Designing an antibody Fv against a HicA family toxin

The target is a bacterial type II toxin-antitoxin system HicA family toxin: MTKLPRLKGQELIAALRKAGFEVLRVKGSHHFLQHPDGRRTVVPVHRGETIGPGLMGKILSDCEITPEELLKLL

The starting Fv, numbered sequentially along its heavy (H:) and light (L:) chains: VH: QVQLQQSGAELVKPGASVKLSCKASGYDISNARNQWVKQRPGQGLEWIGEIDLLIRIINYNQKFKGKATLTVDTSSSTAYMQLSSLTSEDSAVYYCANSKRTPDYWGQGTTLTVSS VL: DVVMTQTPLSLPVSLGDQASISCRSSQSFVKSFGINAVHWYLQKPGQSPKLLIYKTSNRASGVPDRFSGSGSGTDFTLKISRVEAEDLGVYFCSQRHNYISTFGGGTKLEIK

Modelled complex:
Amino acid sequence: MTKLPRLKGQELIAALRKAGFEVLRVKGSHHFLQHPDGRRTVVPVHRGETIGPGLMGKILSDCEITPEELLKLL
Amino acid sequence: QVQLQQSGAELVKPGASVKLSCKASGYDISNARNQWVKQRPGQGLEWIGEIDLLIRIINYNQKFKGKATLTVDTSSSTAYMQLSSLTSEDSAVYYCANSKRTPDYWGQGTTLTVSS
Amino acid sequence: DVVMTQTPLSLPVSLGDQASISCRSSQSFVKSFGINAVHWYLQKPGQSPKLLIYKTSNRASGVPDRFSGSGSGTDFTLKISRVEAEDLGVYFCSQRHNYISTFGGGTKLEIK
């Protein structure tokens, strides 16, 4: 059982880009990401802050990526 | 429980426009995408396009650009598709559908007949 | 555009038989963790389509375990281990590529 990593928003976005997501738009801190197969999510980027476990879970659920798969993208 | 209730059958003349509706209940319309699919009698399914309020985007199948216009009224939880410049080729059942990624919940369909 | 080719177009069976339906995509989509995959729908007579299998092998909620999906690359299969009367209808595969969804032409499962 793999625990969720503690990532900053930009680190998560970089991992998601390796998985084929692209940044569609940025509005404020919110980065809107989409994948050609229809997956999509919103990642906040705040300088110096990590993404909380609740939001990380939601983003991984949106992206259909397990914690194990995410670790391979880091 | 997610439900999609579509508007009733339409009989229209060639050259006219029609606006089909799809009322959603049992979920927050802003958290899912609203998709439309065409099915001509005895034929398969054709994806028309989608409107996704989470990421604020509208995608169309190239075949339907200029034919279909998708909108959503969040206050009434209703998705709409307008079809313009109707011809007999537009006679079909039109489904609305909803899901995070691929259509998961489907409305009952609206039959459109374009006849002189 | 991606073309999804289903075979057979018609599949007559006896109740209790195993059924197998094939779907071939004109392009492969395995480069993103295999998540970009084929989905399967059943449309019973007079009804709207219903999702059976998503992402190649995952059963949708309430779908019996006699339905199974498999495949990779361009070739995908839906199997029904023991056909029941409620399984009759038209099966569609679908895939999403470049933000566009496409459907196969359908396979009619019917009694011999």

Every structure here is predicted, and every binding outcome is inferred from those predictions rather than measured.

Step 1. What do L:H97F and L:Y99E do in CDR-L3?

Result: The variant underperforms the starting design in silico. L:Y99 hydrogen-bonds to target E22, lies against Q34, H35 and P36, and makes a backbone hydrogen bond with P36. Glutamate only grazes Q34 and may be repelled by E22. Position L:97 stays peripheral.

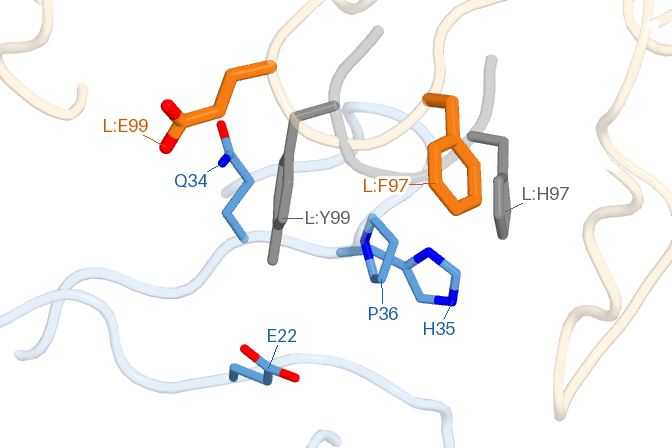
L:Y99E and L:H97F, with old side chains gray, new ones orange, and target E22, Q34, H35 and P36 blue. Only one of the repeated predictions is pictured each time, with dashes for its possible hydrogen bonds; a bond that most other predictions lack is treated as absent in the text.

Step 2. How does H:R56Y in CDR-H2 fare with L:Y99L?

Result: Predicted binding is weaker. H:Y56 gains contact with target R25 and F32, but leucine at L:99 keeps only target Q34. The new packing apparently cannot repay the loss of the light-chain tyrosine.

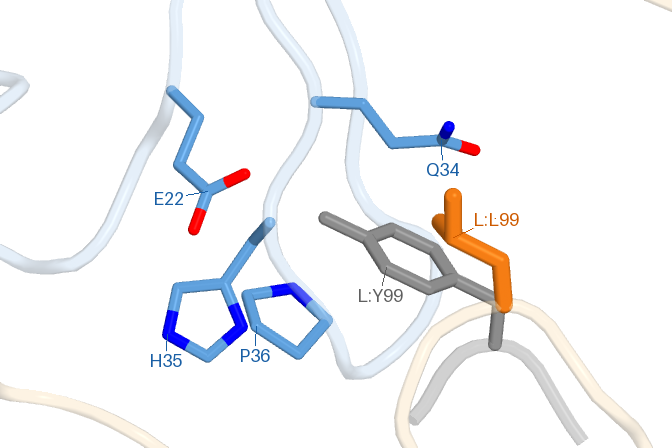
L:Y99L with target E22, Q34, H35 and P36.

Step 3. What follows from H:R56G, L:N98D and L:Y99I?

Result: This set underperforms in silico. Positions H:56 and L:98 hardly reach the target before or after. Isoleucine at L:99, lacking a ring and hydroxyl, retains only target Q34, while CDR-H2 loses contacts with target L24 and V42.

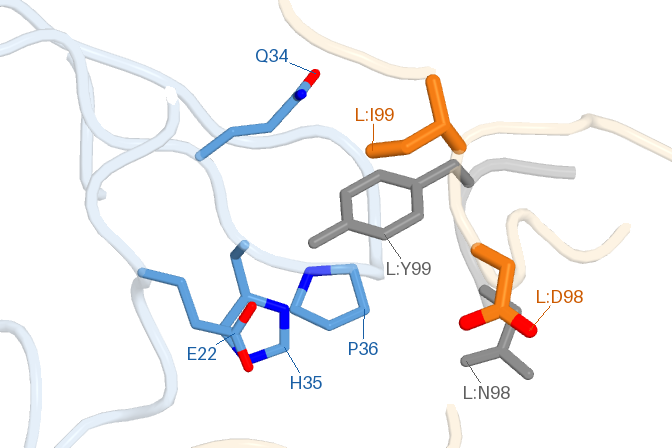
L:Y99I and L:N98D with target E22, Q34, H35 and P36.

Step 4. What about H:R101K in CDR-H3, with L:R96L and L:Y99W?

Result: The variant is predicted to bind more weakly. Tryptophan covers target E22, Q34 and P36 without tyrosine's hydrogen bonds, suggesting that a ring alone is insufficient. H:K101 keeps the salt bridge to target E64 but loses that to D37. L:L96 preserves packing against target D37 and G38.

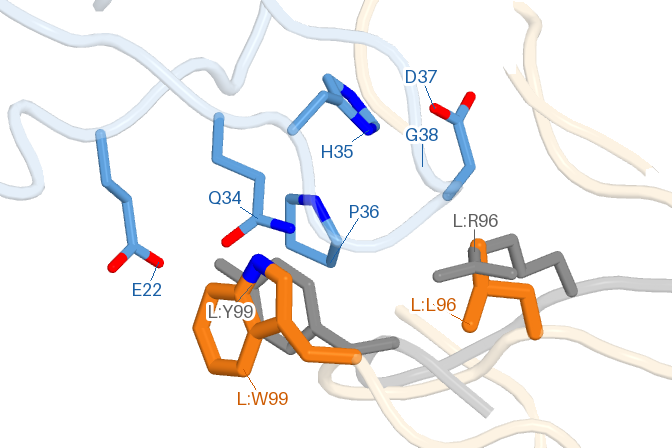
L:Y99W and L:R96L with target E22, Q34, P36, D37 and G38.

Step 5. How do H:L54M and H:I55L in CDR-H2 combine with L:Y99L?

Result: They underperform in silico, leaving the starting design as the parent. H:M54 keeps target R40 but loses V42, and H:L55 trades target L24 for Q34. Most of the L:Y99 contacts also disappear, so the cost cannot be apportioned.

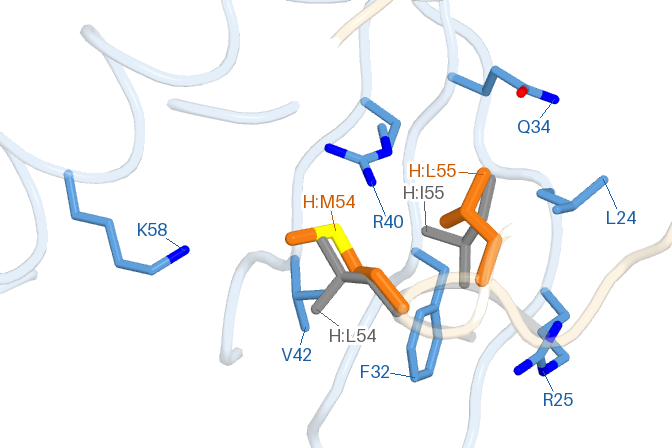
H:I55L and H:L54M with target L24, F32, Q34, R40 and V42.

Step 6. What happens with L:F33I and L:A37R in CDR-L1?

Result: The pair is predicted to bind more tightly, and both mutations enter the parent. L:I33 gives up phenylalanine's packing against target A19, E69 and L73. However, L:R37 forms salt bridges with target D37 and E64 where alanine had no stable contact, while H:R101 releases D37. Pairing with both acids plausibly outweighs the losses, despite the nearby positive target R39.

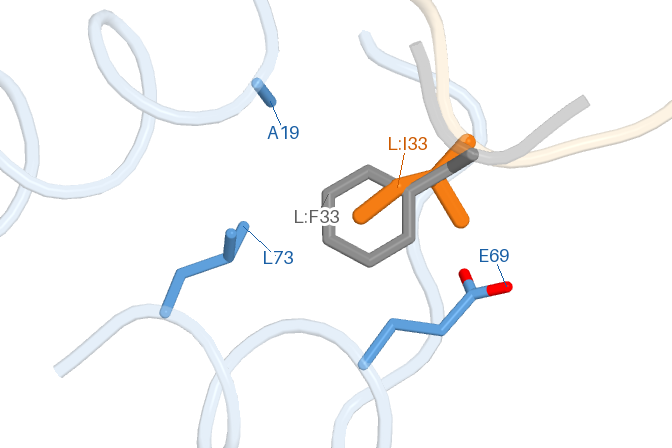
L:F33I with target A19, E69 and L73.

Step 7. What is the effect of H:I57A and L:I33L?

Result: Predicted binding is essentially unchanged, and the parent stays. The short H:A57 nearly loses target L24, while L:L33 picks up target I65. These small hydrophobic changes may cancel.

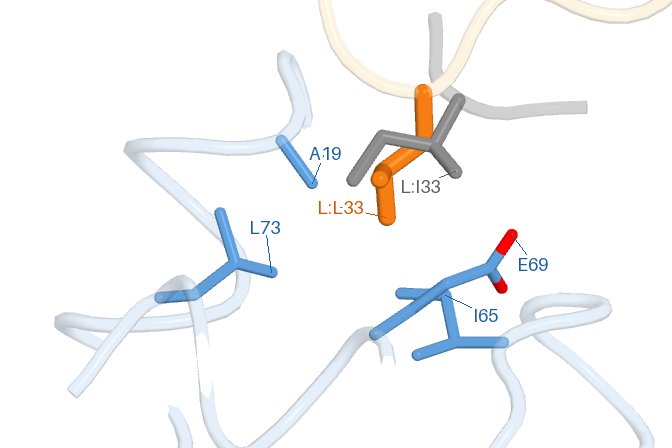
L:I33L with target A19, I65, E69 and L73.

Step 8. How does H:R101K fare alongside L:R96Y?

Result: This variant outperforms the parent in silico and replaces it. H:K101 hydrogen-bonds to target S61 but loses arginine's salt bridge to E64. L:Y96 rests against target D37 and G38, as arginine did. The contacts do not explain the gain, though less crowding of positive charge might contribute.

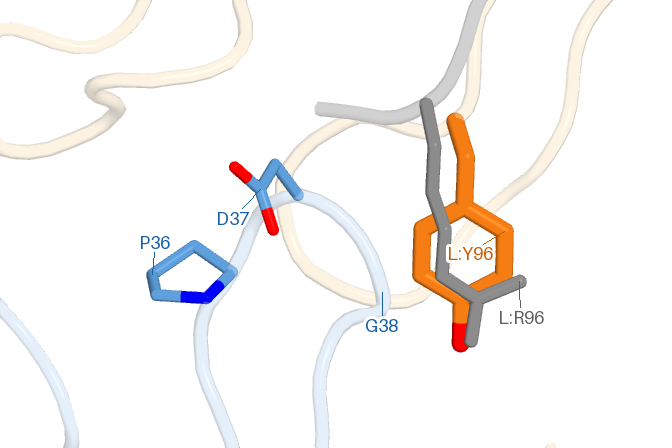
L:R96Y with target P36, D37 and G38.

Step 9. What do L:I35R in CDR-L1 and L:H97L bring?

Result: The variant ties with the parent in silico and is not kept. Where L:I35 has no lasting contact, arginine bonds to the backbone of target E64 and pairs with E69. Its closeness to target R39 may offset this. Position L:97 still only brushes target P36.

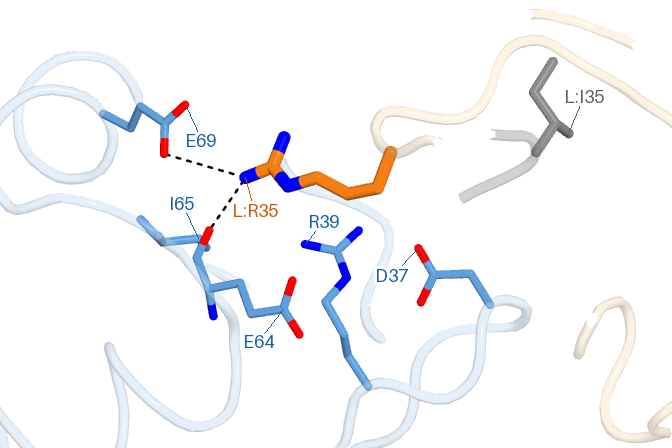
L:I35R with target R39, E64 and E69, the old binder overlaid on the new pose.

Step 10. What about H:N31Q in CDR-H1 and H:D52Q in CDR-H2?

Result: Binding is predicted to be much weaker. H:Q31 retains the backbone hydrogen bond to target R40, but H:Q52 replaces a salt bridge to R40 with hydrogen bonds to it and Q34. The pose shifts, and H:L54 leaves target R40 and V42. The negative charge probably anchors this loop.

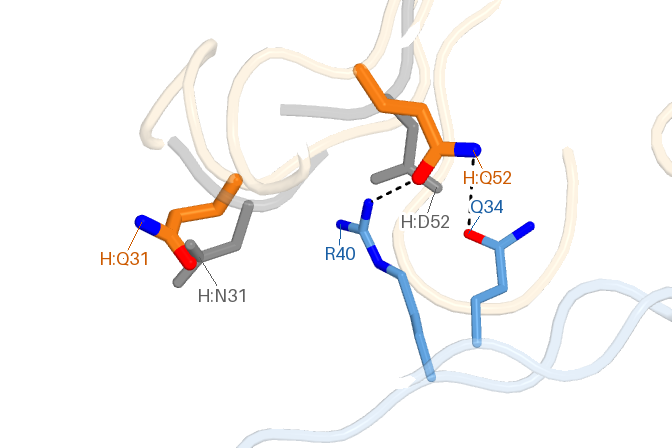
H:D52Q and H:N31Q with target Q34 and R40, the old binder overlaid on the new pose.

Step 11. What follows from H:I55V and H:I57G?

Result: The pair underperforms by a wide margin in silico. H:I55 nestles against target L24, F32 and R40, with a backbone hydrogen bond to R25. Valine loses F32 and that bond, and H:G57 loses L24. Although H:L54 picks up target R25 and F32, the smaller side chains likely cover this hydrophobic patch poorly.

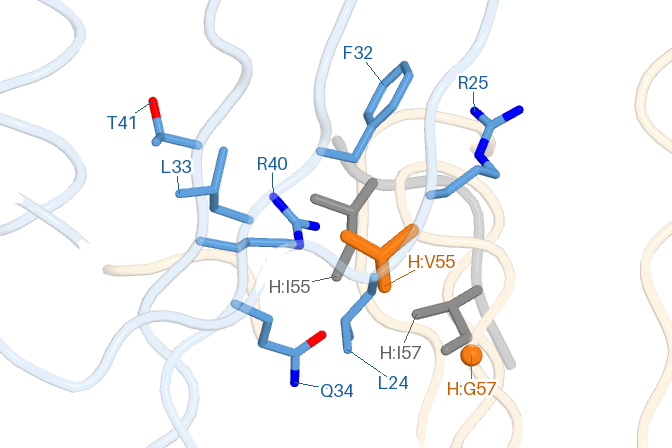
H:I55V and H:I57G with target L24, R25, F32 and R40.

Step 12. How does H:L54Y combine with L:Y99K?

Result: Computed binding holds level, so the parent is retained. H:Y54 keeps target R40 and V42, adds T41, and hydrogen-bonds to K58 and D62. L:K99 loses tyrosine's contacts around target E22 and P36. A gain at one site may mask a loss at the other.

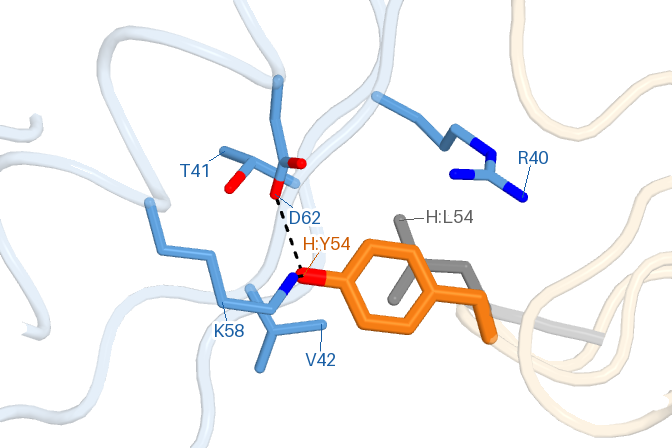
H:L54Y with target R40, T41, V42, K58 and D62.

Step 13. What happens with H:D52L, L:K31S and L:Y99L?

Result: The variant is predicted to bind far more weakly. No reliable pose emerges, so its contacts cannot be read. L:K31 has no stable contact in the parent, making the likelier causes the removal of L:Y99 and of the acid that pairs with target R40.

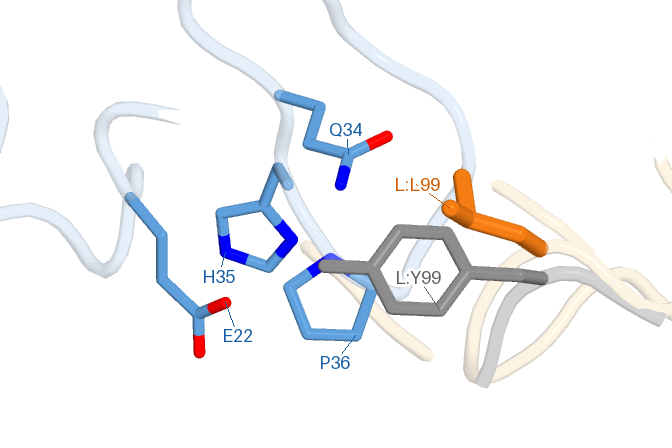
L:Y99L with target E22, Q34, H35 and P36, the variant overlaid on the parent's pose.

Step 14. What is the effect of H:R33K in CDR-H1, with H:I55Q and L:H97K?

Result: Together they underperform in silico. H:K33 keeps the hydrogen bond to the backbone of target G38, and L:K97 remains peripheral. H:Q55 preserves isoleucine's packing but exchanges the bond to target R25 for one to L33. A polar amide may sit less comfortably against target L24 and F32.

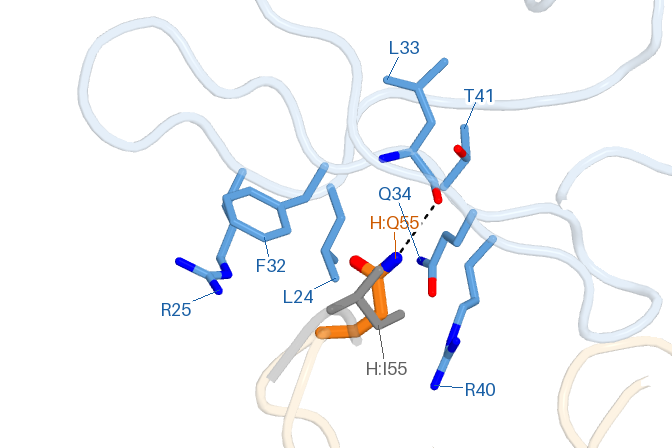
H:I55Q with target L24, R25, F32, L33 and R40.

Step 15. What do L:K31D, L:I33F and L:I35R do in CDR-L1?

Result: Predicted binding tightens, and all three pass into the parent. Position L:33 moves from target A19 and H35 to I65, E69 and L73. L:R35 again engages target E64 and E69, while L:D31 just reaches target D37 and R39. Since L:I35R brings no net gain in step 9, the ring or the charge reversal may supply the difference.

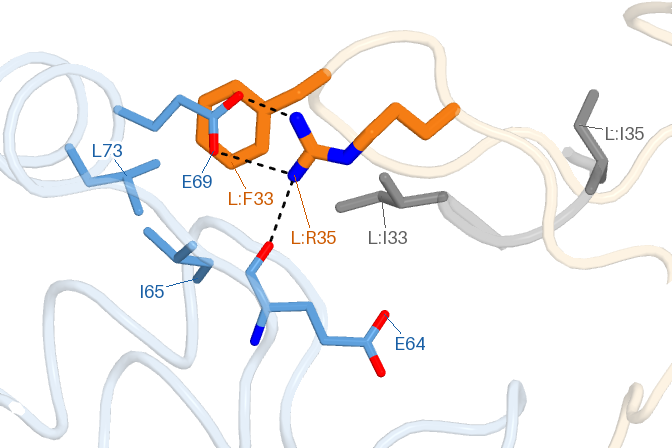
L:I33F and L:I35R with target E64, I65, E69 and L73, the old binder overlaid on the new pose.

Step 16. How do L:F33M, L:K55L in CDR-L2, and L:Y96P fare?

Result: The variant underperforms the parent in silico. L:M33 keeps only target E69, L:L55 loses the salt bridge to target E64, and L:P96 keeps target D37 but not P36 or G38. Any of these losses could contribute.

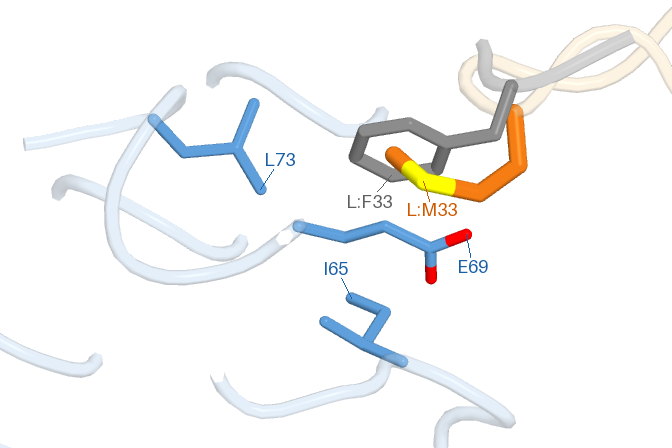
L:F33M with target I65, E69 and L73.

The best design comes from step 15 and is predicted to bind far more tightly than the start. It carries H:R101K, L:K31D, L:I35R, L:A37R and L:R96Y, with L:F33 restored: VH: QVQLQQSGAELVKPGASVKLSCKASGYDISNARNQWVKQRPGQGLEWIGEIDLLIRIINYNQKFKGKATLTVDTSSSTAYMQLSSLTSEDSAVYYCANSKKTPDYWGQGTTLTVSS VL: DVVMTQTPLSLPVSLGDQASISCRSSQSFVDSFGRNRVHWYLQKPGQSPKLLIYKTSNRASGVPDRFSGSGSGTDFTLKISRVEAEDLGVYFCSQYHNYISTFGGGTKLEIK

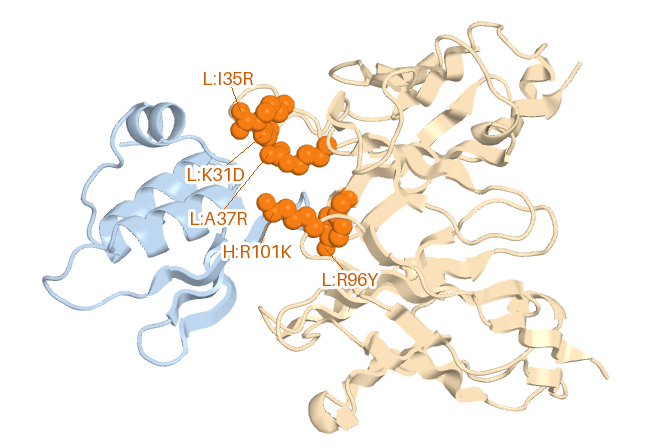
The final complex, with the target pale blue, the binder pale orange and side chains that differ from the start as orange spheres.

In the heavy chain, the predictions favor aspartate at H:52 facing target R40, and bulky hydrophobic side chains at H:54, H:55 and H:57 covering target V42, F32 and L24. Isoleucine is the best supported choice at H:55. Tyrosine at H:54 makes extra contacts but is untested alone.

In the light chain, they favor positive side chains at L:35, L:37 and L:55 against the acidic target residues D37, E64 and E69. They also favor tyrosines at L:96 and L:99 along target Q34 to G38, with L:Y99 reaching E22. Phenylalanine at L:33 suits target I65 and L73, although that position tolerates change.

The predictions argue against neutralizing H:D52, shrinking H:I55 and H:I57 together, making H:55 polar, or replacing L:Y99. Because every step combines mutations, each single-position preference remains an inference.